Engineer: How can a nanobody grip a surface that mixes greasy side chains, charges and exposed backbone? The target is a bacterial histidine phosphatase family protein.

Target sequence: MKLTLIRHGMTRGNMLHIYYGSTDLPILPESYAELEARAKTGFYPTAERYYTSGMLRAEQSFRAIYGDTPHSVLYGMREADFGDFEMRNYAELKDDPAYIKWISGNNEDNICPNGESGAQVTARALEALKPVISEGVDAVVVAHGGVIGGVLAHFFPNPNGRFAFTPAPGDGYTVEFCGEKPVAVYKLSERQSRT

Starting nanobody: QVQLVESGGGLVQAGGSLRLSCAASGFTSNNYFVWWYRQAPGKEREWVAAIFIAEGDTWYADSVKGRFTISRDNAKNTVYLQMNSLKPEDTAVYYCNVKRFFDSGWFPEYWGQGTQVTVSA

Structure prediction before any mutation:
Amino acid sequence: MKLTLIRHGMTRGNMLHIYYGSTDLPILPESYAELEARAKTGFYPTAERYYTSGMLRAEQSFRAIYGDTPHSVLYGMREADFGDFEMRNYAELKDDPAYIKWISGNNEDNICPNGESGAQVTARALEALKPVISEGVDAVVVAHGGVIGGVLAHFFPNPNGRFAFTPAPGDGYTVEFCGEKPVAVYKLSERQSRT
Amino acid sequence: QVQLVESGGGLVQAGGSLRLSCAASGFTSNNYFVWWYRQAPGKEREWVAAIFIAEGDTWYADSVKGRFTISRDNAKNTVYLQMNSLKPEDTAVYYCNVKRFFDSGWFPEYWGQGTQVTVSA
Repeated sequence: MKLTLIRHGMTRGNMLHIYYGSTDLPILPESYAELEARAKTGFYPTAERYYTSGMLRAEQSFRAIYGDTPHSVLYGMREADFGDFEMRNYAELKDDPAYIKWISGNNEDNICPNGESGAQVTARALEALKPVISEGVDAVVVAHGGVIGGVLAHFFPNPNGRFAFTPAPGDGYTVEFCGEKPVAVYKLSERQSRT
Repeated sequence: QVQLVESGGGLVQAGGSLRLSCAASGFTSNNYFVWWYRQAPGKEREWVAAIFIAEGDTWYADSVKGRFTISRDNAKNTVYLQMNSLKPEDTAVYYCNVKRFFDSGWFPEYWGQGTQVTVSA
């Protein structure tokens, strides 16, 4: 089966360089139009099953790409909850001891105050994807950069971790499975296998 | 590919000075943190100093404040750790670490191989 993971379009939070994950920001109107135009070129695959994380930006991006196509929600594919860091930028956070502590250690294991760690996000995303992969039909999931990067780094361990797989807004990856075993990966914009 | 190479370690007497260098390659922007960590035998790795390359902000662990200074030379893609008034307790392998700033909130990190600093009594 082929599992395609697509990152939502650009939001104002990305433009402002603020932390946001659980905050339910919309995509920019120009990003919506950009996703629509890209979809018309045949950039995004079709599948037998369609999913979103259920967050507003994922739902809007899905609609831009696939229109009114029926889909289900995988809540476990939502972005990280950054807790007390939500909607704040570096300039606001750099003098906060909790922020310095968060970035000073293993960022994957450090829990954001009143939020989640990267490891927790990856674990819940993998649980949500188990029944999708086990069904054995082609699927598309519209989700978020952090959660996609974590899932793919789990399937394809590498020295650069989730950075190797964090896609740009509106881009994504297709993973090929043999049974439940991930055997190949390629980026939609590059159309190359990554194994 | 991101690569980090530490240099400048060695043997020095207590009260002496040493400058460590971390040369970084494979970055396309200045949106990253450089951290110096150290690990003494039988101890856990600990951070001692950090700099955010884009803004020049710096942070120091209490154990090194006033003795160590972190600085950057962006033209050479190099970060320095100036270590003054060295003590035997500063003996460790010193590691350069880079954490790339992402607006997705995940800081992918990269480690150098380390450089030995030995401070004799």

Analyst: It has to bury the greasy parts without stranding polar groups. All structures and outcomes here are computed, not measured. Numbering runs sequentially along each chain, without an antibody scheme, and each design is compared with the incumbent, the best so far.

Engineer: In the binder's CDR3, Glu109 grazes target Gly105 and Asn106, and Tyr110 rests on target Asn160. Would you expect Glu109 to Ile with Tyr110 to Phe to help engagement?

Analyst: No, the pair is predicted to hinder it. Ile109 only skims the target and Phe110 keeps the same partner. Despite gains elsewhere, binder Phe102 loses target Phe163, which may explain the decline.

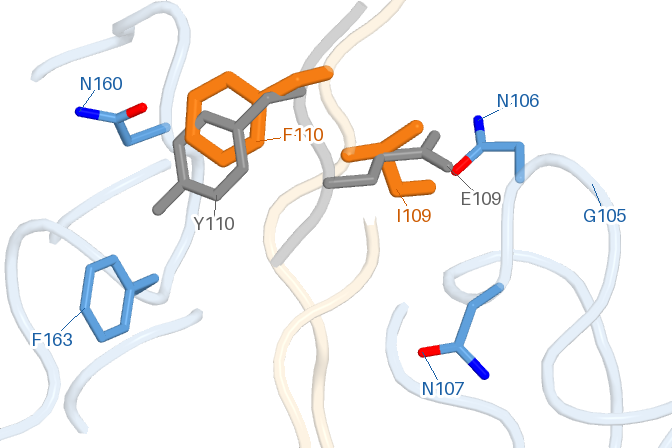
Glu109 to Ile and Tyr110 to Phe near target Asn106 and Asn160, with old side chains gray, new ones orange and target residues blue. Dashes in these pictures mark polar contacts in a single prediction; only those that persist from model to model count as bonds in the text.

Engineer: Binder Asp57, in CDR2, hydrogen-bonds to target Tyr90 and salt-bridges target Lys94. CDR3's Phe102 lies against target Phe163 and Thr166. What's the effect of Asp57 to Met with Phe102 to Leu?

Analyst: Strongly negative, as predicted, with no reliable pose. Methionine cannot form that salt bridge and leucine offers no ring, so either could be responsible.

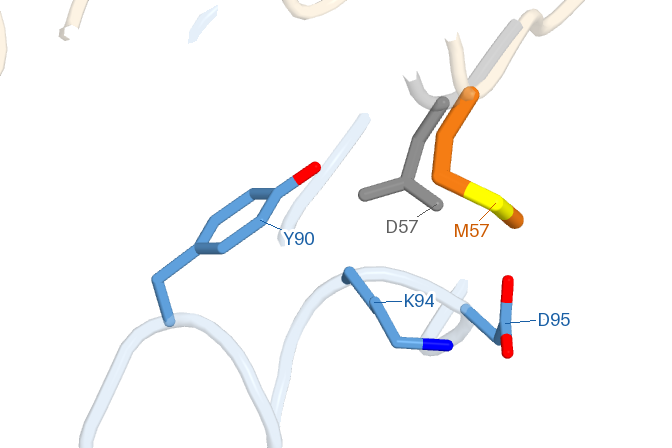
Asp57 to Met beside target Tyr90 and Lys94.

Engineer: In CDR3, Gly105 brushes target Tyr19 and Phe82, among others, and Pro108 meets target Phe163. With Gly105 to Phe and Pro108 to Ala, does the binder hold on as well?

Analyst: Yes, and the prediction is better still, making this the incumbent. Phe105 lies on target Tyr19, Ala108 keeps target Phe163, and binder Phe101 reaches target Ile103, though binder Phe107 loses a backbone hydrogen bond. Neither substitution can be credited alone.

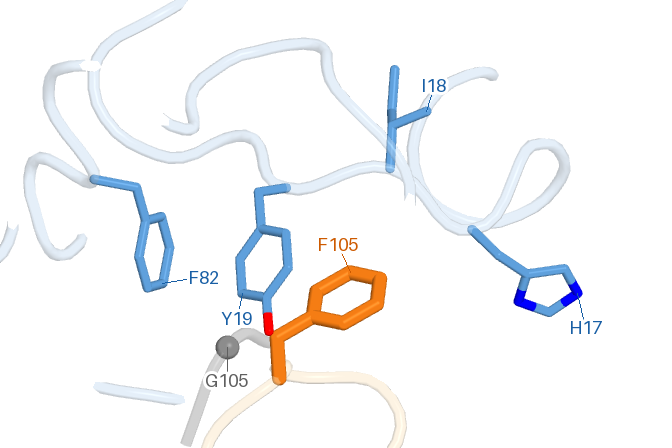
Gly105 to Phe near target Tyr19 and Phe82.

Engineer: CDR2's Trp59 covers target Tyr90 and Ile100 and hydrogen-bonds to the target's Lys94 backbone. CDR3's Trp106 nestles among target residues including Ala80, Phe82, Gly146 and Arg162. Would Trp59 to Tyr with Trp106 to Asp make binding worse or better?

Analyst: Far worse in the prediction, which finds no dependable arrangement. Replacing an enclosed ring with a small charged group is probably costly, but the change at 59 may contribute.

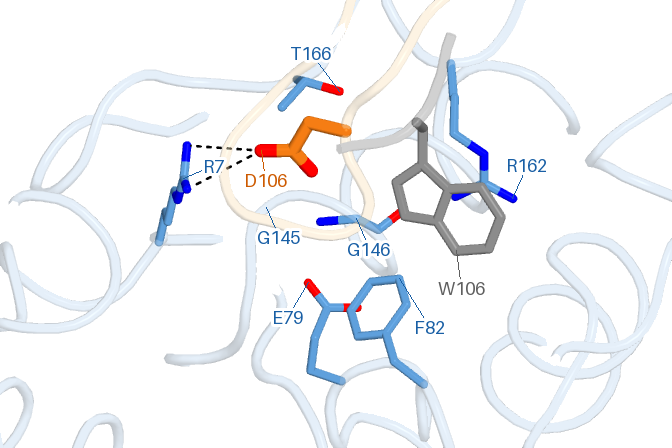
Trp106 to Asp amid target Phe82, Gly146 and Arg162.

Engineer: In CDR3, Lys99 leans on target Ile103 and Ser104, and Asp103 salt-bridges target Arg7. Would Lys99 to Tyr with Asp103 to Trp compromise the hold?

Analyst: Yes, probably severely, and the modelled pose becomes uncertain. Tryptophan cannot balance the arginine's charge, a plausible cause, though this design doesn't isolate it.

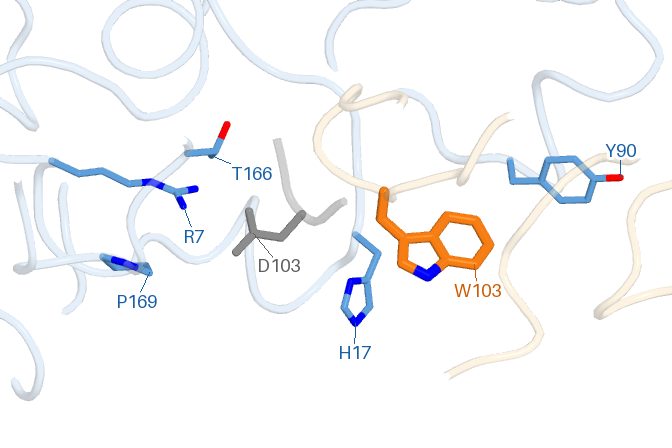
Asp103 to Trp near target Arg7, laid onto the earlier design's pose.

Engineer: Binder Asp57 pairs with target Tyr90 and Lys94, and CDR3's Phe101 touches target Ile103. Summarise the consequence of Asp57 to Leu with Phe101 to Lys.

Analyst: Greatly reduced predicted binding, with no trustworthy pose. Leucine cannot make the aspartate's polar bonds, though the new lysine may share the blame.

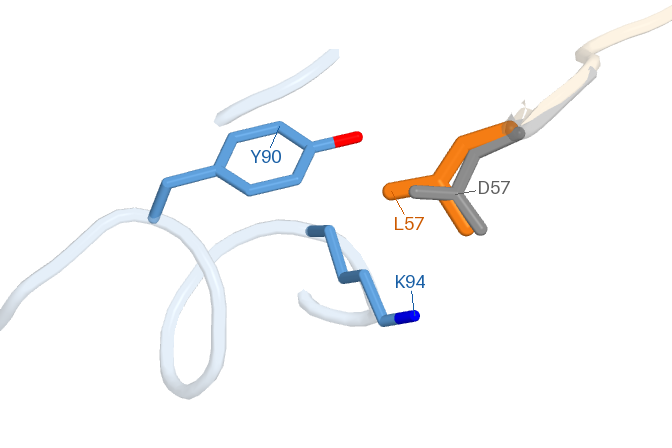
Asp57 to Leu beside target Tyr90 and Lys94, laid onto the earlier design's pose.

Engineer: CDR1's Trp35 sits on target Ile103 and Ser104, and binder Phe101 also meets that isoleucine. Should Trp35 to Phe with Phe101 to Glu help?

Analyst: Yes, it is predicted to help, and becomes the incumbent. Binder Phe35 and Phe33 both reach target Ile100, and framework Tyr37 moves its hydrogen bond from the target's Ser104 backbone to Gly105. Glu101 just grazes target Tyr19. The smaller ring may seat better on the helix, though its effect isn't isolated.

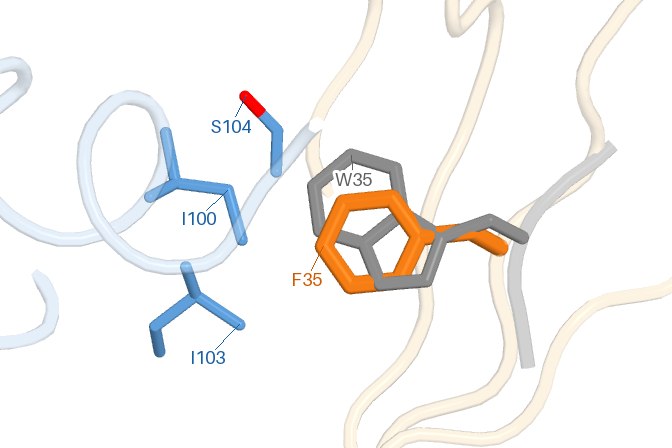
Trp35 to Phe against target Ile100, Ile103 and Ser104.

Engineer: Binder Phe35 now spans target Ile100, Ile103 and Ser104, while the binder's own Ser104, in CDR3, skims target Tyr19. What do Phe35 to Tyr and Ser104 to Glu do?

Analyst: The computed effect is strongly negative, and no convincing pose emerges. A hydroxyl may be unwelcome against the isoleucines, or the glutamate may fit poorly.

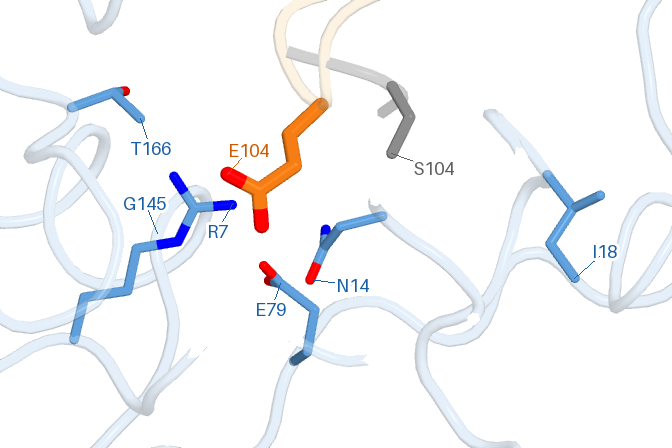
Ser104 to Glu near target Arg7, Ile18 and Glu79, laid onto the earlier design's pose.

Engineer: Binder Lys99 still meets target Ile103 and Ser104, and binder Ser104 hardly reaches target Tyr19. Does Lys99 to Tyr with Ser104 to Phe hold on as well?

Analyst: No, it is expected to hold less well. Tyr99 keeps those partners and hydrogen-bonds to the target's Gly105 backbone, while Phe104 reaches target His17, Ile18 and Tyr19. Binder Tyr37 loses some packing, but the contacts don't clearly explain the decline.

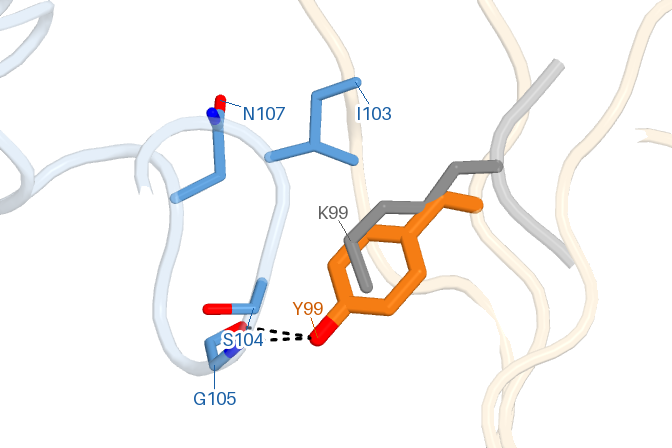
Lys99 to Tyr beside target Ile103, Ser104 and Gly105.

Engineer: Binder Phe102 lies against target Arg162, Phe163 and Thr166. Would Phe102 to Tyr alone be worse or better?

Analyst: Neither, by the prediction, so the incumbent stays. Tyrosine keeps target Phe163 and Thr166 and hydrogen-bonds to the former's backbone, perhaps offsetting lost packing on target Arg162.

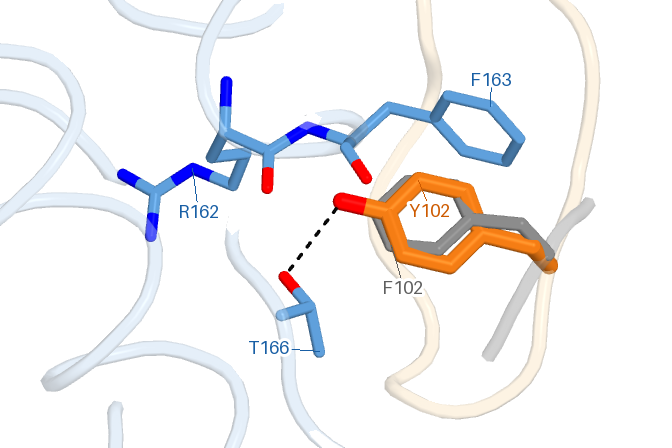
Phe102 to Tyr among target Arg162, Phe163 and Thr166.

Engineer: Binder Trp106 sits among target Ala80, Phe82, Gly118, Gly146 and Arg162, and binder Glu109 brushes target Gly105. Would Trp106 to Leu with Glu109 to Leu compromise the hold?

Analyst: Yes, heavily, in the prediction. The pose shifts: Leu106 moves to target Ile103 and Asn107, Leu109 makes only glancing contact, and binder Phe33 and Phe35 lose target Ile100. Leucine may be too small for the tryptophan's pocket, though the substitutions aren't separated.

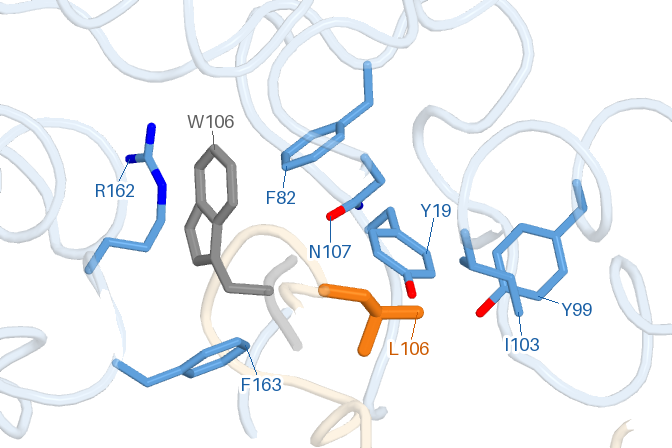
Trp106 to Leu with target Phe82, Ile103, Asn107 and Arg162.

Engineer: CDR2's Phe52 rests on target Tyr90. Summarise the consequence of Phe52 to Leu.

Analyst: Sharply reduced predicted binding, without a credible pose. This substitution stands alone, so the loss belongs to position 52. A flat ring probably matches that tyrosine better than a branched chain does.

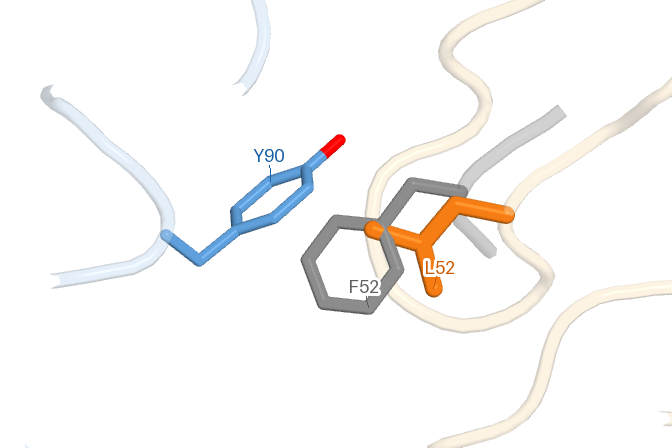
Phe52 to Leu beside target Tyr90.

Engineer: Binder Asp57 bonds to target Tyr90 and Lys94, and binder Phe102 meets target Arg162, Phe163 and Thr166. Would you expect Asp57 to Ser with Phe102 to Trp to help?

Analyst: No, it should greatly hinder engagement, and the modelled placement is unreliable. Serine is polar but cannot form a salt bridge, and tryptophan may be too bulky. Either could explain it.

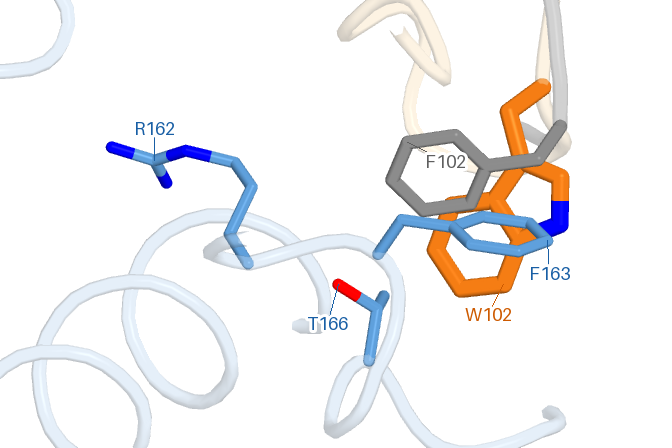
Phe102 to Trp among target Arg162, Phe163 and Thr166.

Engineer: Binder Phe35 touches target Ile100, Ile103 and Ser104, and binder Glu101 grazes target Tyr19. What's the effect of Phe35 to Trp with Glu101 to Pro?

Analyst: Strongly negative, as computed. Positions 33 and 35 lose target Ile100, binder Tyr37 returns to the target's Ser104 backbone, and Pro101 finds no lasting partner. That fits a preference for the smaller ring, though proline may also distort CDR3.

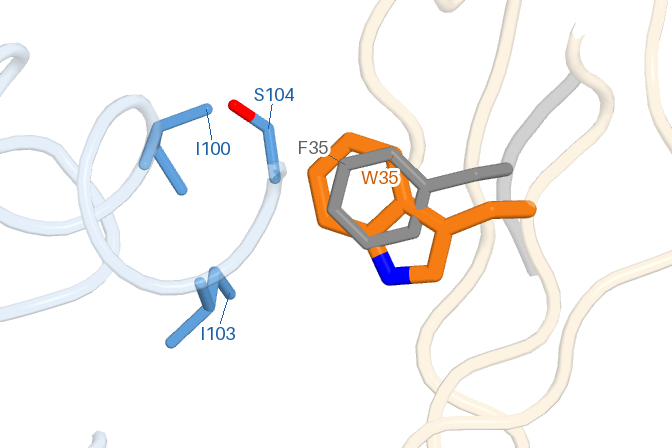
Phe35 to Trp against target Ile100, Ile103 and Ser104.

Engineer: Binder Phe105 presses on target Tyr19, Tyr20 and Phe82. With Phe105 to Gly, does it hold on as well?

Analyst: Yes, and far better in the prediction, giving a new incumbent. Glycine hardly contacts the target, but binder Glu101 now packs against and hydrogen-bonds to target Tyr19, and binder Trp106 adds target Glu79. Removing the ring probably frees its neighbours to settle. The earlier gain may therefore have come from Ala108, although the background has changed since.

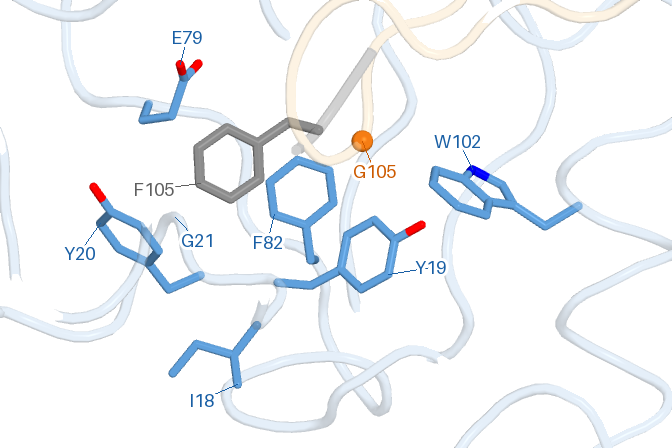
Phe105 to Gly near target Tyr19, Tyr20 and Phe82.

Engineer: Binder Phe102 meets target Arg162, Phe163 and Thr166, and CDR3's Phe107 meets target Trp102, Ile103 and Asn107. Would Phe102 to Glu with Phe107 to Ser be worse or better?

Analyst: Far worse, as modelled. The pose shifts, both new residues make only faint contact, and the binder loses target Ile100 and its hydrogen bond to target Tyr19. Removing both rings probably leaves too little nonpolar packing.

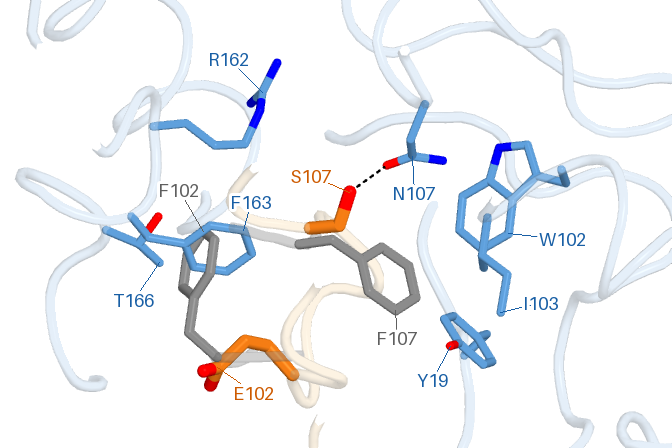
Phe102 to Glu and Phe107 to Ser near target Trp102, Ile103 and Phe163.

Engineer: Which design comes out best overall?

Analyst: The one carrying Trp35 to Phe, Phe101 to Glu and Pro108 to Ala, with Gly105 restored. It is predicted to bind far better than the start, with a confidently modelled interface.

Final sequence: QVQLVESGGGLVQAGGSLRLSCAASGFTSNNYFVFWYRQAPGKEREWVAAIFIAEGDTWYADSVKGRFTISRDNAKNTVYLQMNSLKPEDTAVYYCNVKREFDSGWFAEYWGQGTQVTVSA

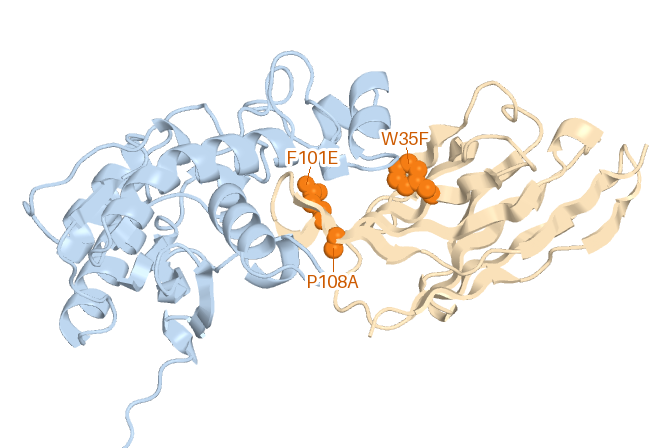
The final complex, with the target pale blue, the binder pale orange and side chains that differ from the start as orange spheres.

Engineer: What does this target want from a binder?

Analyst: The predictions favor aromatic rings on its helices: binder Phe33, Phe35, Phe52, Trp59 and Phe107 across target Tyr90, Ile100 and Ile103, and Phe or Tyr at binder 102 against target Phe163. They favor Trp106 in the pocket by target Phe82 and Gly146, and a small Ala108 alongside. They also favor acidic side chains with partners: binder Asp57 with target Tyr90 and Lys94, Asp103 with target Arg7, and Glu101 with target Tyr19.

They disfavor leucine at binder 52 and a ring in place of glycine at 105, both shown by single substitutions. Paired changes suggest, less firmly, avoiding uncharged residues at 57 and 103, larger rings at 35, and loss of the rings at 102, 106 and 107.